The starting design is a nanobody directed at a helix-turn-helix transcriptional regulator from Pseudomonadota. All effects described here derive from computed structures, assessed where the two proteins meet, and none is measured.

Target sequence: MQAQRVVAHNLRKLRVKRGISQEALAVDADIDRTYVSRLERGLENPTVAVLERLAGALSAQITDFFVRPRSGEKFPEPLRGGRKPSR

Starting nanobody: QVQLQESGGGLVQAGGSLRLSCAASGSISSGYSMGWYRQAPGKQREFVAISFTIRTRYAGSVKGRFTISRDNAKNTVYLQMNSLEPEDTAVYYCNVLTGFDDYWGQGTQVTVSA

A model of the two together, with the target as the first chain:
Amino acid sequence: MQAQRVVAHNLRKLRVKRGISQEALAVDADIDRTYVSRLERGLENPTVAVLERLAGALSAQITDFFVRPRSGEKFPEPLRGGRKPSR
Amino acid sequence: QVQLQESGGGLVQAGGSLRLSCAASGSISSGYSMGWYRQAPGKQREFVAISFTIRTRYAGSVKGRFTISRDNAKNTVYLQMNSLEPEDTAVYYCNVLTGFDDYWGQGTQVTVSA
């Protein structure tokens, strides 16, 4: 699995688990809201510095972004209005 | 692996105050949040307040009346509940998030009489 997709997956999991909106996370991490959205879709290759700011804002550790999904766990795709993920 | 112990619940008349405490022990990473949820009889558990490193969040129904605070040296979170109303009656649960894991306390009963 590509590292960018693993980071995207874990970022979304950490954020949703904590009940933080993408907008609130962007404000707290001093990152553009559009960039946070693109990160969670696996469309960006973040720097270590960006990951550090995100971890701080989530009360998490930078290493949490690299936790591998369990074997067989589906990589989440963004849901599009009325569509289901193919996997 | 993480154990949580709530205290400070009880019976109080409307308009009164209570202070809840929750101490965490066990294996806790340096990056974690602590918070409070509550569940009234016949209702789903609902969010009350949470303390992140740089932000606190409150449910709209308690904002201005409840204050969450933390003592990181003791891994303890507090909930100061002022201006209590009968609708605040519930079992209050402490929650810790560390990494991807939730940990919950046994709950402490808060009862607000008219």

Numbering is sequential along each chain rather than by an antibody scheme. In CDR3, Phe100 lies against target Asn10, Lys13, Leu14, Asp64 and Val67, Asp102 forms a salt bridge with target Lys17, and Leu97 and Gly99 meet target Arg18. In CDR2, Phe52 covers target Arg18 and Ile20, Arg55 pairs with target Asp28, and Arg57 hydrogen-bonds to the backbone of target Gly19. Thr53, along with Tyr32 of CDR1, hydrogen-bonds to target Ser59. Each round tests a nanobody substitution against the reference, the best design up to that point.

In round 1, p.Leu97Ser in CDR3 is predicted to improve binding. Leucine rests against target Lys17 and Arg18, whereas serine hydrogen-bonds to Arg18, suggesting that a small polar group suits this basic patch. The nanobody shifts, with Arg55 gaining target Ala24 and Thr53 losing its bonds to target Ser59. This variant becomes the reference.

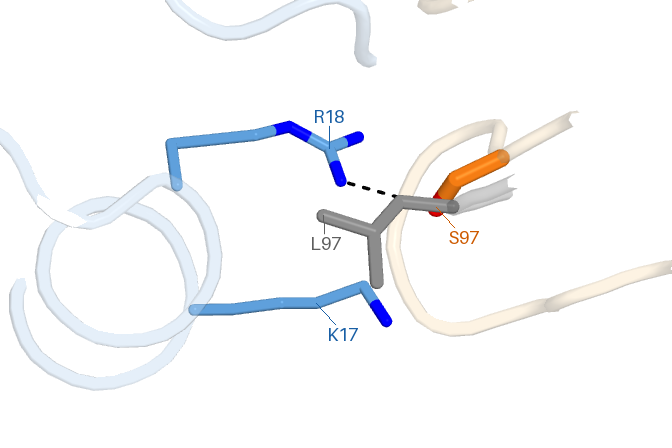
p.Leu97Ser beside target Lys17 and Arg18, with the old side chain gray, the new one orange and target residues blue. Here and below, any dashes link polar atoms that lie close in one sampled model; the text counts only contacts that most of the models share.

Round 2 tests p.Arg57Pro in CDR2, and predicted affinity falls sharply. The arginine bonds to the backbone of target Arg18 and Gly19, while the variant cannot be placed reliably. Proline cannot donate hydrogen bonds and may also distort the loop. Arg57 stays.

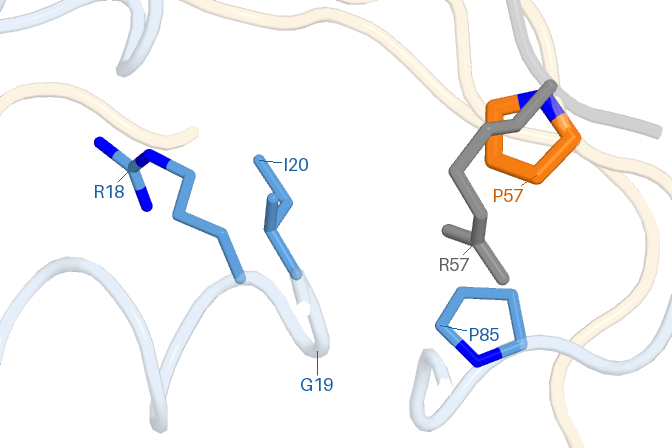
p.Arg57Pro with target Arg18, Gly19, Ile20 and Pro85.

The round 3 substitution, p.Ser97Thr, is predicted to be highly damaging. Threonine leans on target Lys17 without the bond to Arg18, and in the shifted complex Arg57 loses its bonds to the target backbone. The extra methyl group probably interferes with positioning the hydroxyl, so serine is retained.

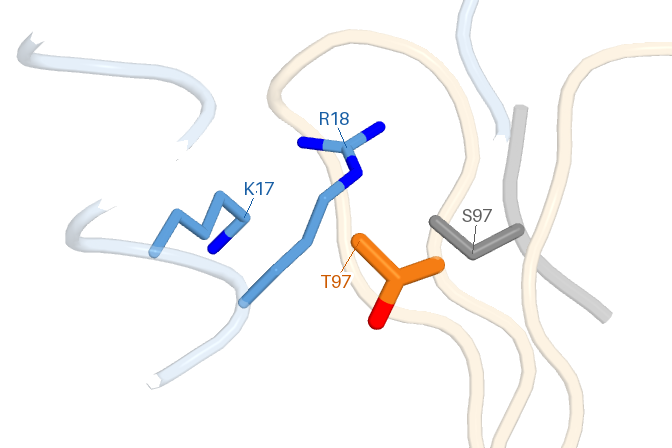
p.Ser97Thr with target Lys17 and Arg18.

In round 4, p.Ser97Glu is expected to reduce affinity. Glutamate forms salt bridges with target Arg18, Lys84 and Arg87, but the nanobody moves, and Ile54 and Arg57 of CDR2 lose contacts. Charge pairing apparently fails to compensate for that rearrangement, and the reference stands.

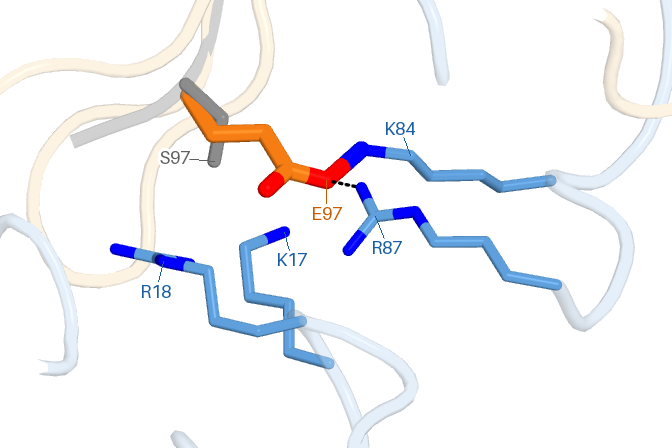
p.Ser97Glu with target Lys17, Arg18, Lys84 and Arg87, the old binder superimposed on the new pose.

For p.Gly99Thr in CDR3, round 5, the predicted effect is negative. Glycine bonds through its backbone to target Arg18 and Ser59. Threonine instead engages target Leu14, Lys17 and Asp64, while Arg55 pulls away from target Ala24. A side chain here seems to displace the loop, and glycine is kept.

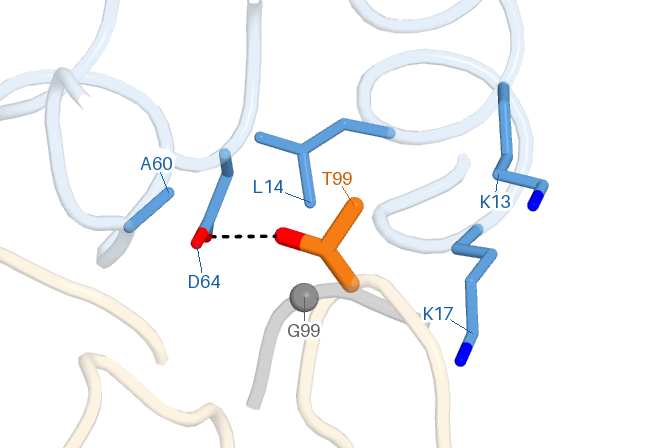
p.Gly99Thr with target Lys13, Leu14, Lys17, Ala60 and Asp64, the old binder superimposed on the new pose.

Round 6 introduces p.Gly99Glu, which is predicted to impair binding severely. No dependable arrangement replaces the glycine's backbone bonds. Added bulk, and possibly repulsion from target Asp64, could account for this, and the reference is unchanged.

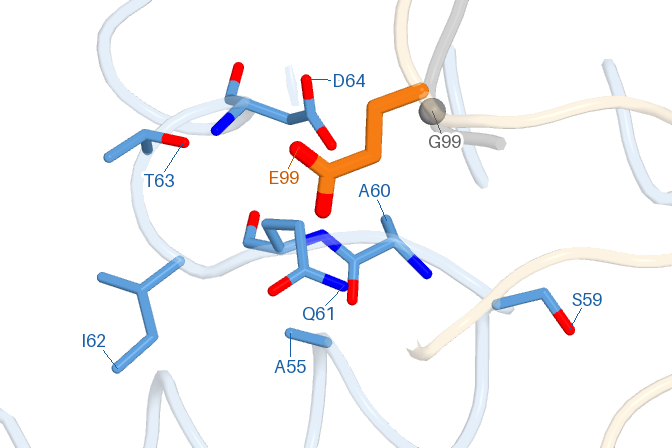
p.Gly99Glu superimposed on the earlier pose, with target residues including Ser59, Ala60 and Asp64.

With p.Phe52Glu in CDR2, round 7, predicted affinity drops steeply. The aromatic ring lies against target Arg18, but glutamate only grazes Arg18 and Ser59 despite its favorable charge. The nanobody shifts, costing Arg55 and Arg57 hydrogen bonds. The ring's broad surface appears to matter, and it is retained.

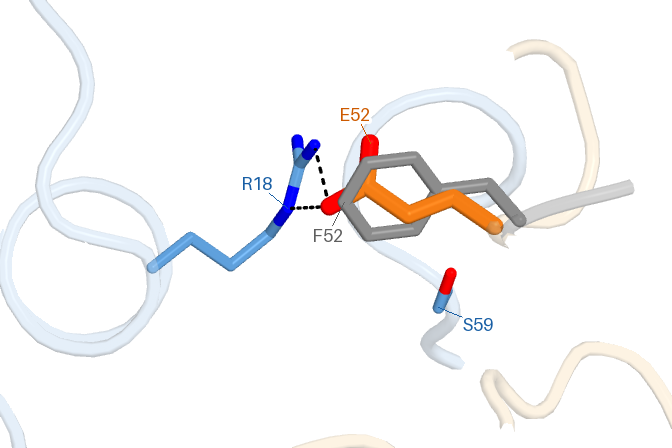
p.Phe52Glu with target Arg18 and Ser59, the old binder superimposed on the new pose.

In round 8, p.Thr53Gln in CDR2 has a strongly negative predicted effect. Threonine makes only marginal contact with target Gly56 and Ser59, and the variant's placement is uncertain. Glutamine may be too long for this spot, though the contacts do not establish that. Thr53 remains.

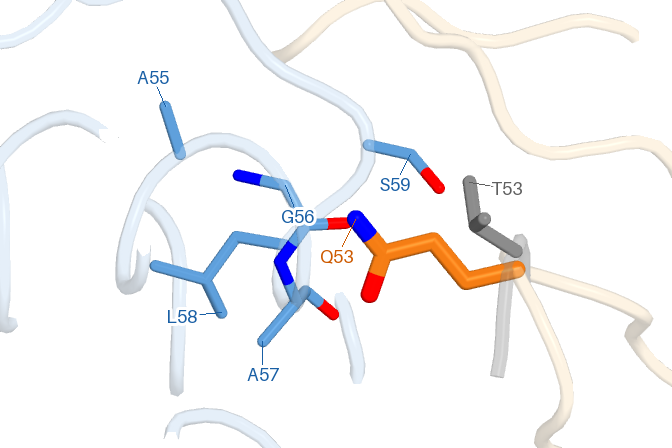
p.Thr53Gln superimposed on the earlier pose, with target Ala55 through Ser59.

Round 9 examines p.Phe52Asp, which is expected to reduce affinity greatly. The ring that covers target Arg18 is removed, and no credible complex emerges. As with glutamate, an acid seems a poor replacement for aromatic packing, and the reference holds.

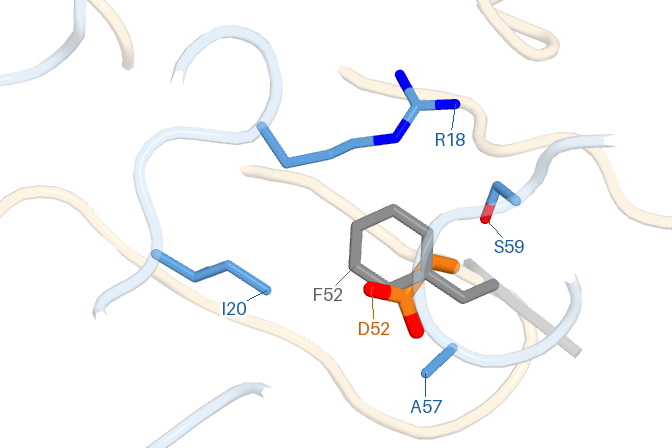
p.Phe52Asp with target Arg18, Ile20, Ala57 and Ser59.

In round 10, p.Thr98Arg in CDR3 is predicted to be advantageous. Threonine scarcely reaches target Arg18 and Ser59, whereas arginine extends along target Gln61, plausibly adding useful surface. Gly31 of CDR1 gains a backbone bond to target Ser59, and Gly99 trades its bond to target Arg18 for one to Lys17. The substitution is carried forward.

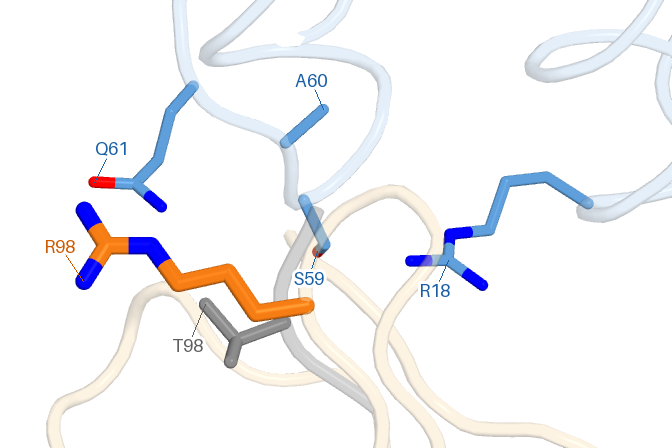
p.Thr98Arg with target Arg18, Ser59, Ala60 and Gln61, the old binder superimposed on the new pose.

Round 11 tests p.Ser33Ala in CDR1, which is expected to enhance affinity. Both residues only brush target Arg18 and Ser59, so the contacts do not explain the gain. Alanine joins Ser97 and Arg98 in the new reference.

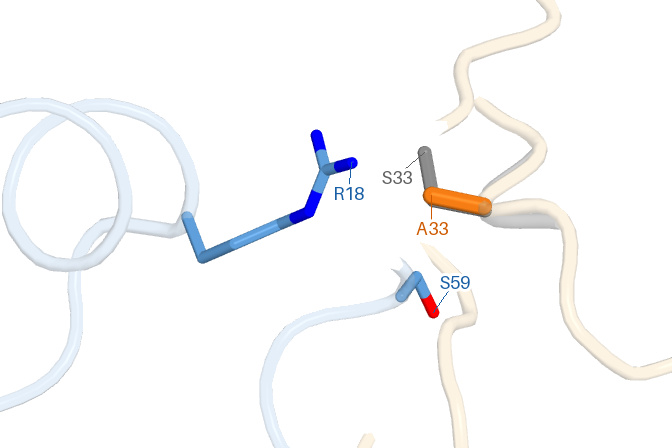
p.Ser33Ala with target Arg18 and Ser59.

The round 12 substitution, p.Arg98Tyr, is predicted to be tolerated, with essentially no change. Tyrosine keeps the contact with target Gln61, adds Ser59 and bonds to the Ala60 backbone, but Ser97 and Gly99 lose bonds to target Lys17. Reach therefore seems more important than charge here. Arg98 stays in the reference.

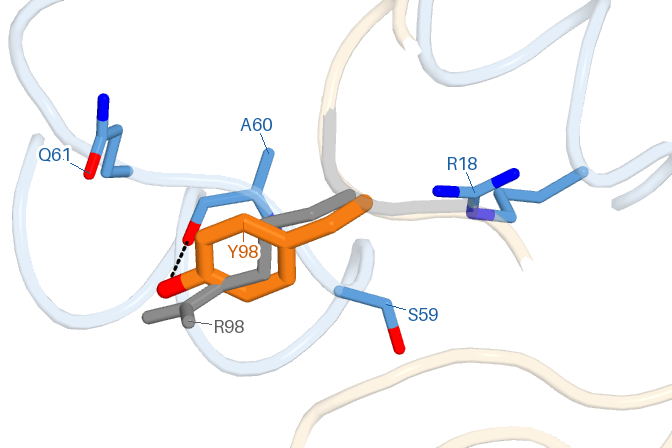
p.Arg98Tyr with target Arg18, Ser59, Ala60 and Gln61.

Round 13 applies p.Phe52Glu to the updated reference, and the predicted effect is strongly negative. Phenylalanine now spans target Arg18 and Ile20, while glutamate makes only glancing contacts, and Gly31 loses its bond to target Ser59. The preference for the ring appears to hold in both backgrounds, and Phe52 is kept.

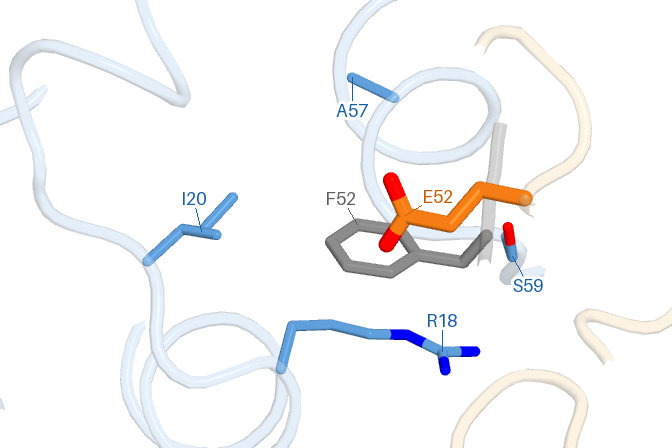
p.Phe52Glu with target Arg18, Ile20, Ala57 and Ser59.

In round 14, p.Phe100Asn in CDR3 is predicted to impair binding greatly. Phenylalanine nestles among target Asn10, Lys13, Leu14, Asp64 and Val67, a site that asparagine hardly engages. The smaller polar group probably leaves Leu14 and Val67 poorly covered, and it is not adopted.

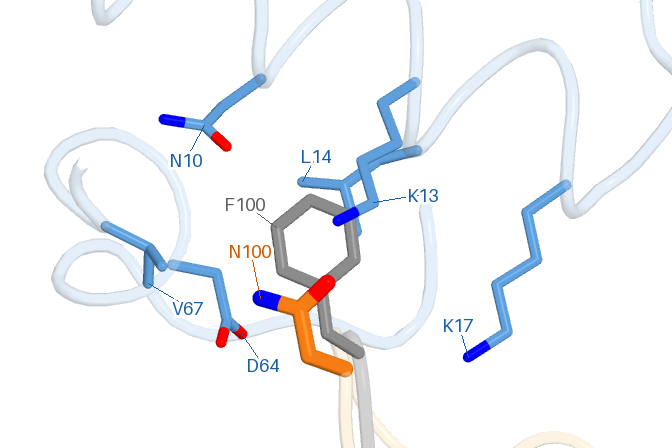
p.Phe100Asn with target Asn10, Lys13, Leu14, Lys17, Asp64 and Val67.

Round 15 brings p.Arg55Ser in CDR2, and predicted affinity falls substantially. Serine still hydrogen-bonds to target Asp28, but the salt bridge and the packing against Ala24 disappear, and the nanobody shifts. Arginine's charge and length probably both contribute, and it remains in place.

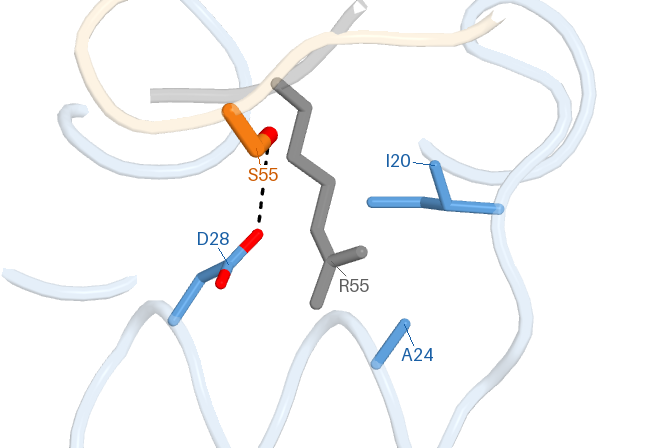
p.Arg55Ser with target Ile20, Ala24 and Asp28.

In round 16, p.Phe100Lys is predicted to be severely damaging. With the ring gone from target Leu14 and Val67, the variant has no reliable placement. Lysine lacks a broad nonpolar face and would bring positive charge near target Lys13 and Lys17, either of which may contribute. The reference is retained.

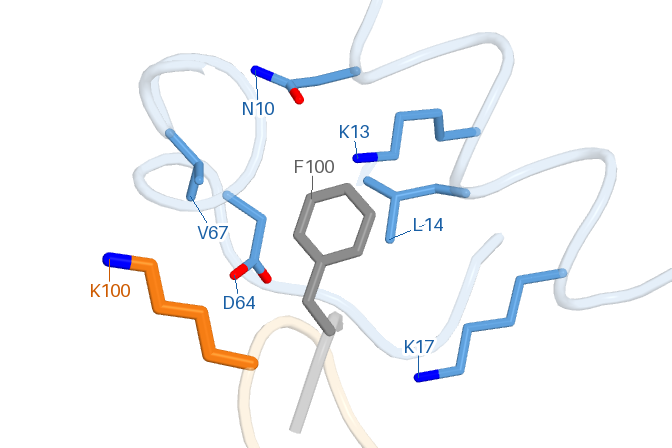
p.Phe100Lys superimposed on the earlier pose, with target Asn10, Lys13, Leu14, Lys17, Asp64 and Val67.

The best design overall is the round 11 reference, carrying p.Ser33Ala, p.Leu97Ser and p.Thr98Arg. Its interface is modelled with confidence, and it is predicted to bind far better than the starting nanobody.

Final sequence: QVQLQESGGGLVQAGGSLRLSCAASGSISSGYAMGWYRQAPGKQREFVAISFTIRTRYAGSVKGRFTISRDNAKNTVYLQMNSLEPEDTAVYYCNVSRGFDDYWGQGTQVTVSA

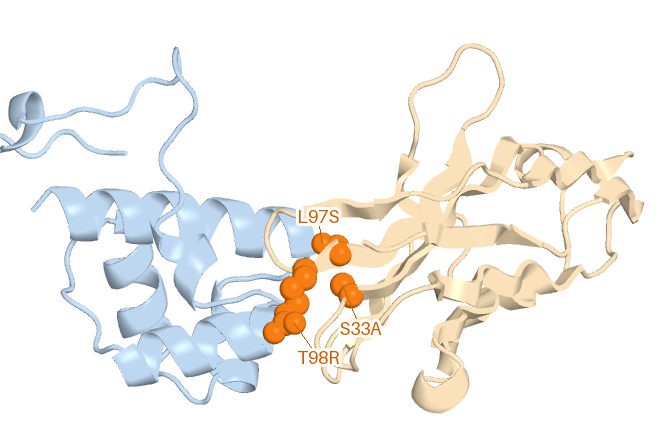
The final complex, with the target pale blue, the nanobody pale orange and side chains that differ from the start as orange spheres.

For this target, the predictions favor aromatic side chains at nanobody position 100, over target Leu14 and Val67, and at position 52, over target Arg18 and Ile20. They favor arginine at 55 to pair with target Asp28, and at 57 to bond to the backbone of target Arg18 and Gly19. In CDR3, they prefer serine at 97 beside target Lys17 and Arg18, a large residue such as arginine or tyrosine at 98 to reach target Gln61, and glycine at 99 for close backbone bonding. Alanine is preferred to serine at 33, while the salt bridge from Asp102 to target Lys17 is present in the final design but untested. The predictions argue against polar or charged replacements for either phenylalanine, anything larger than serine at 97, side chains at 99, glutamine at 53, serine at 55 and proline at 57. Acids aimed at target Arg18 are disfavored wherever they are tried, even when a salt bridge forms.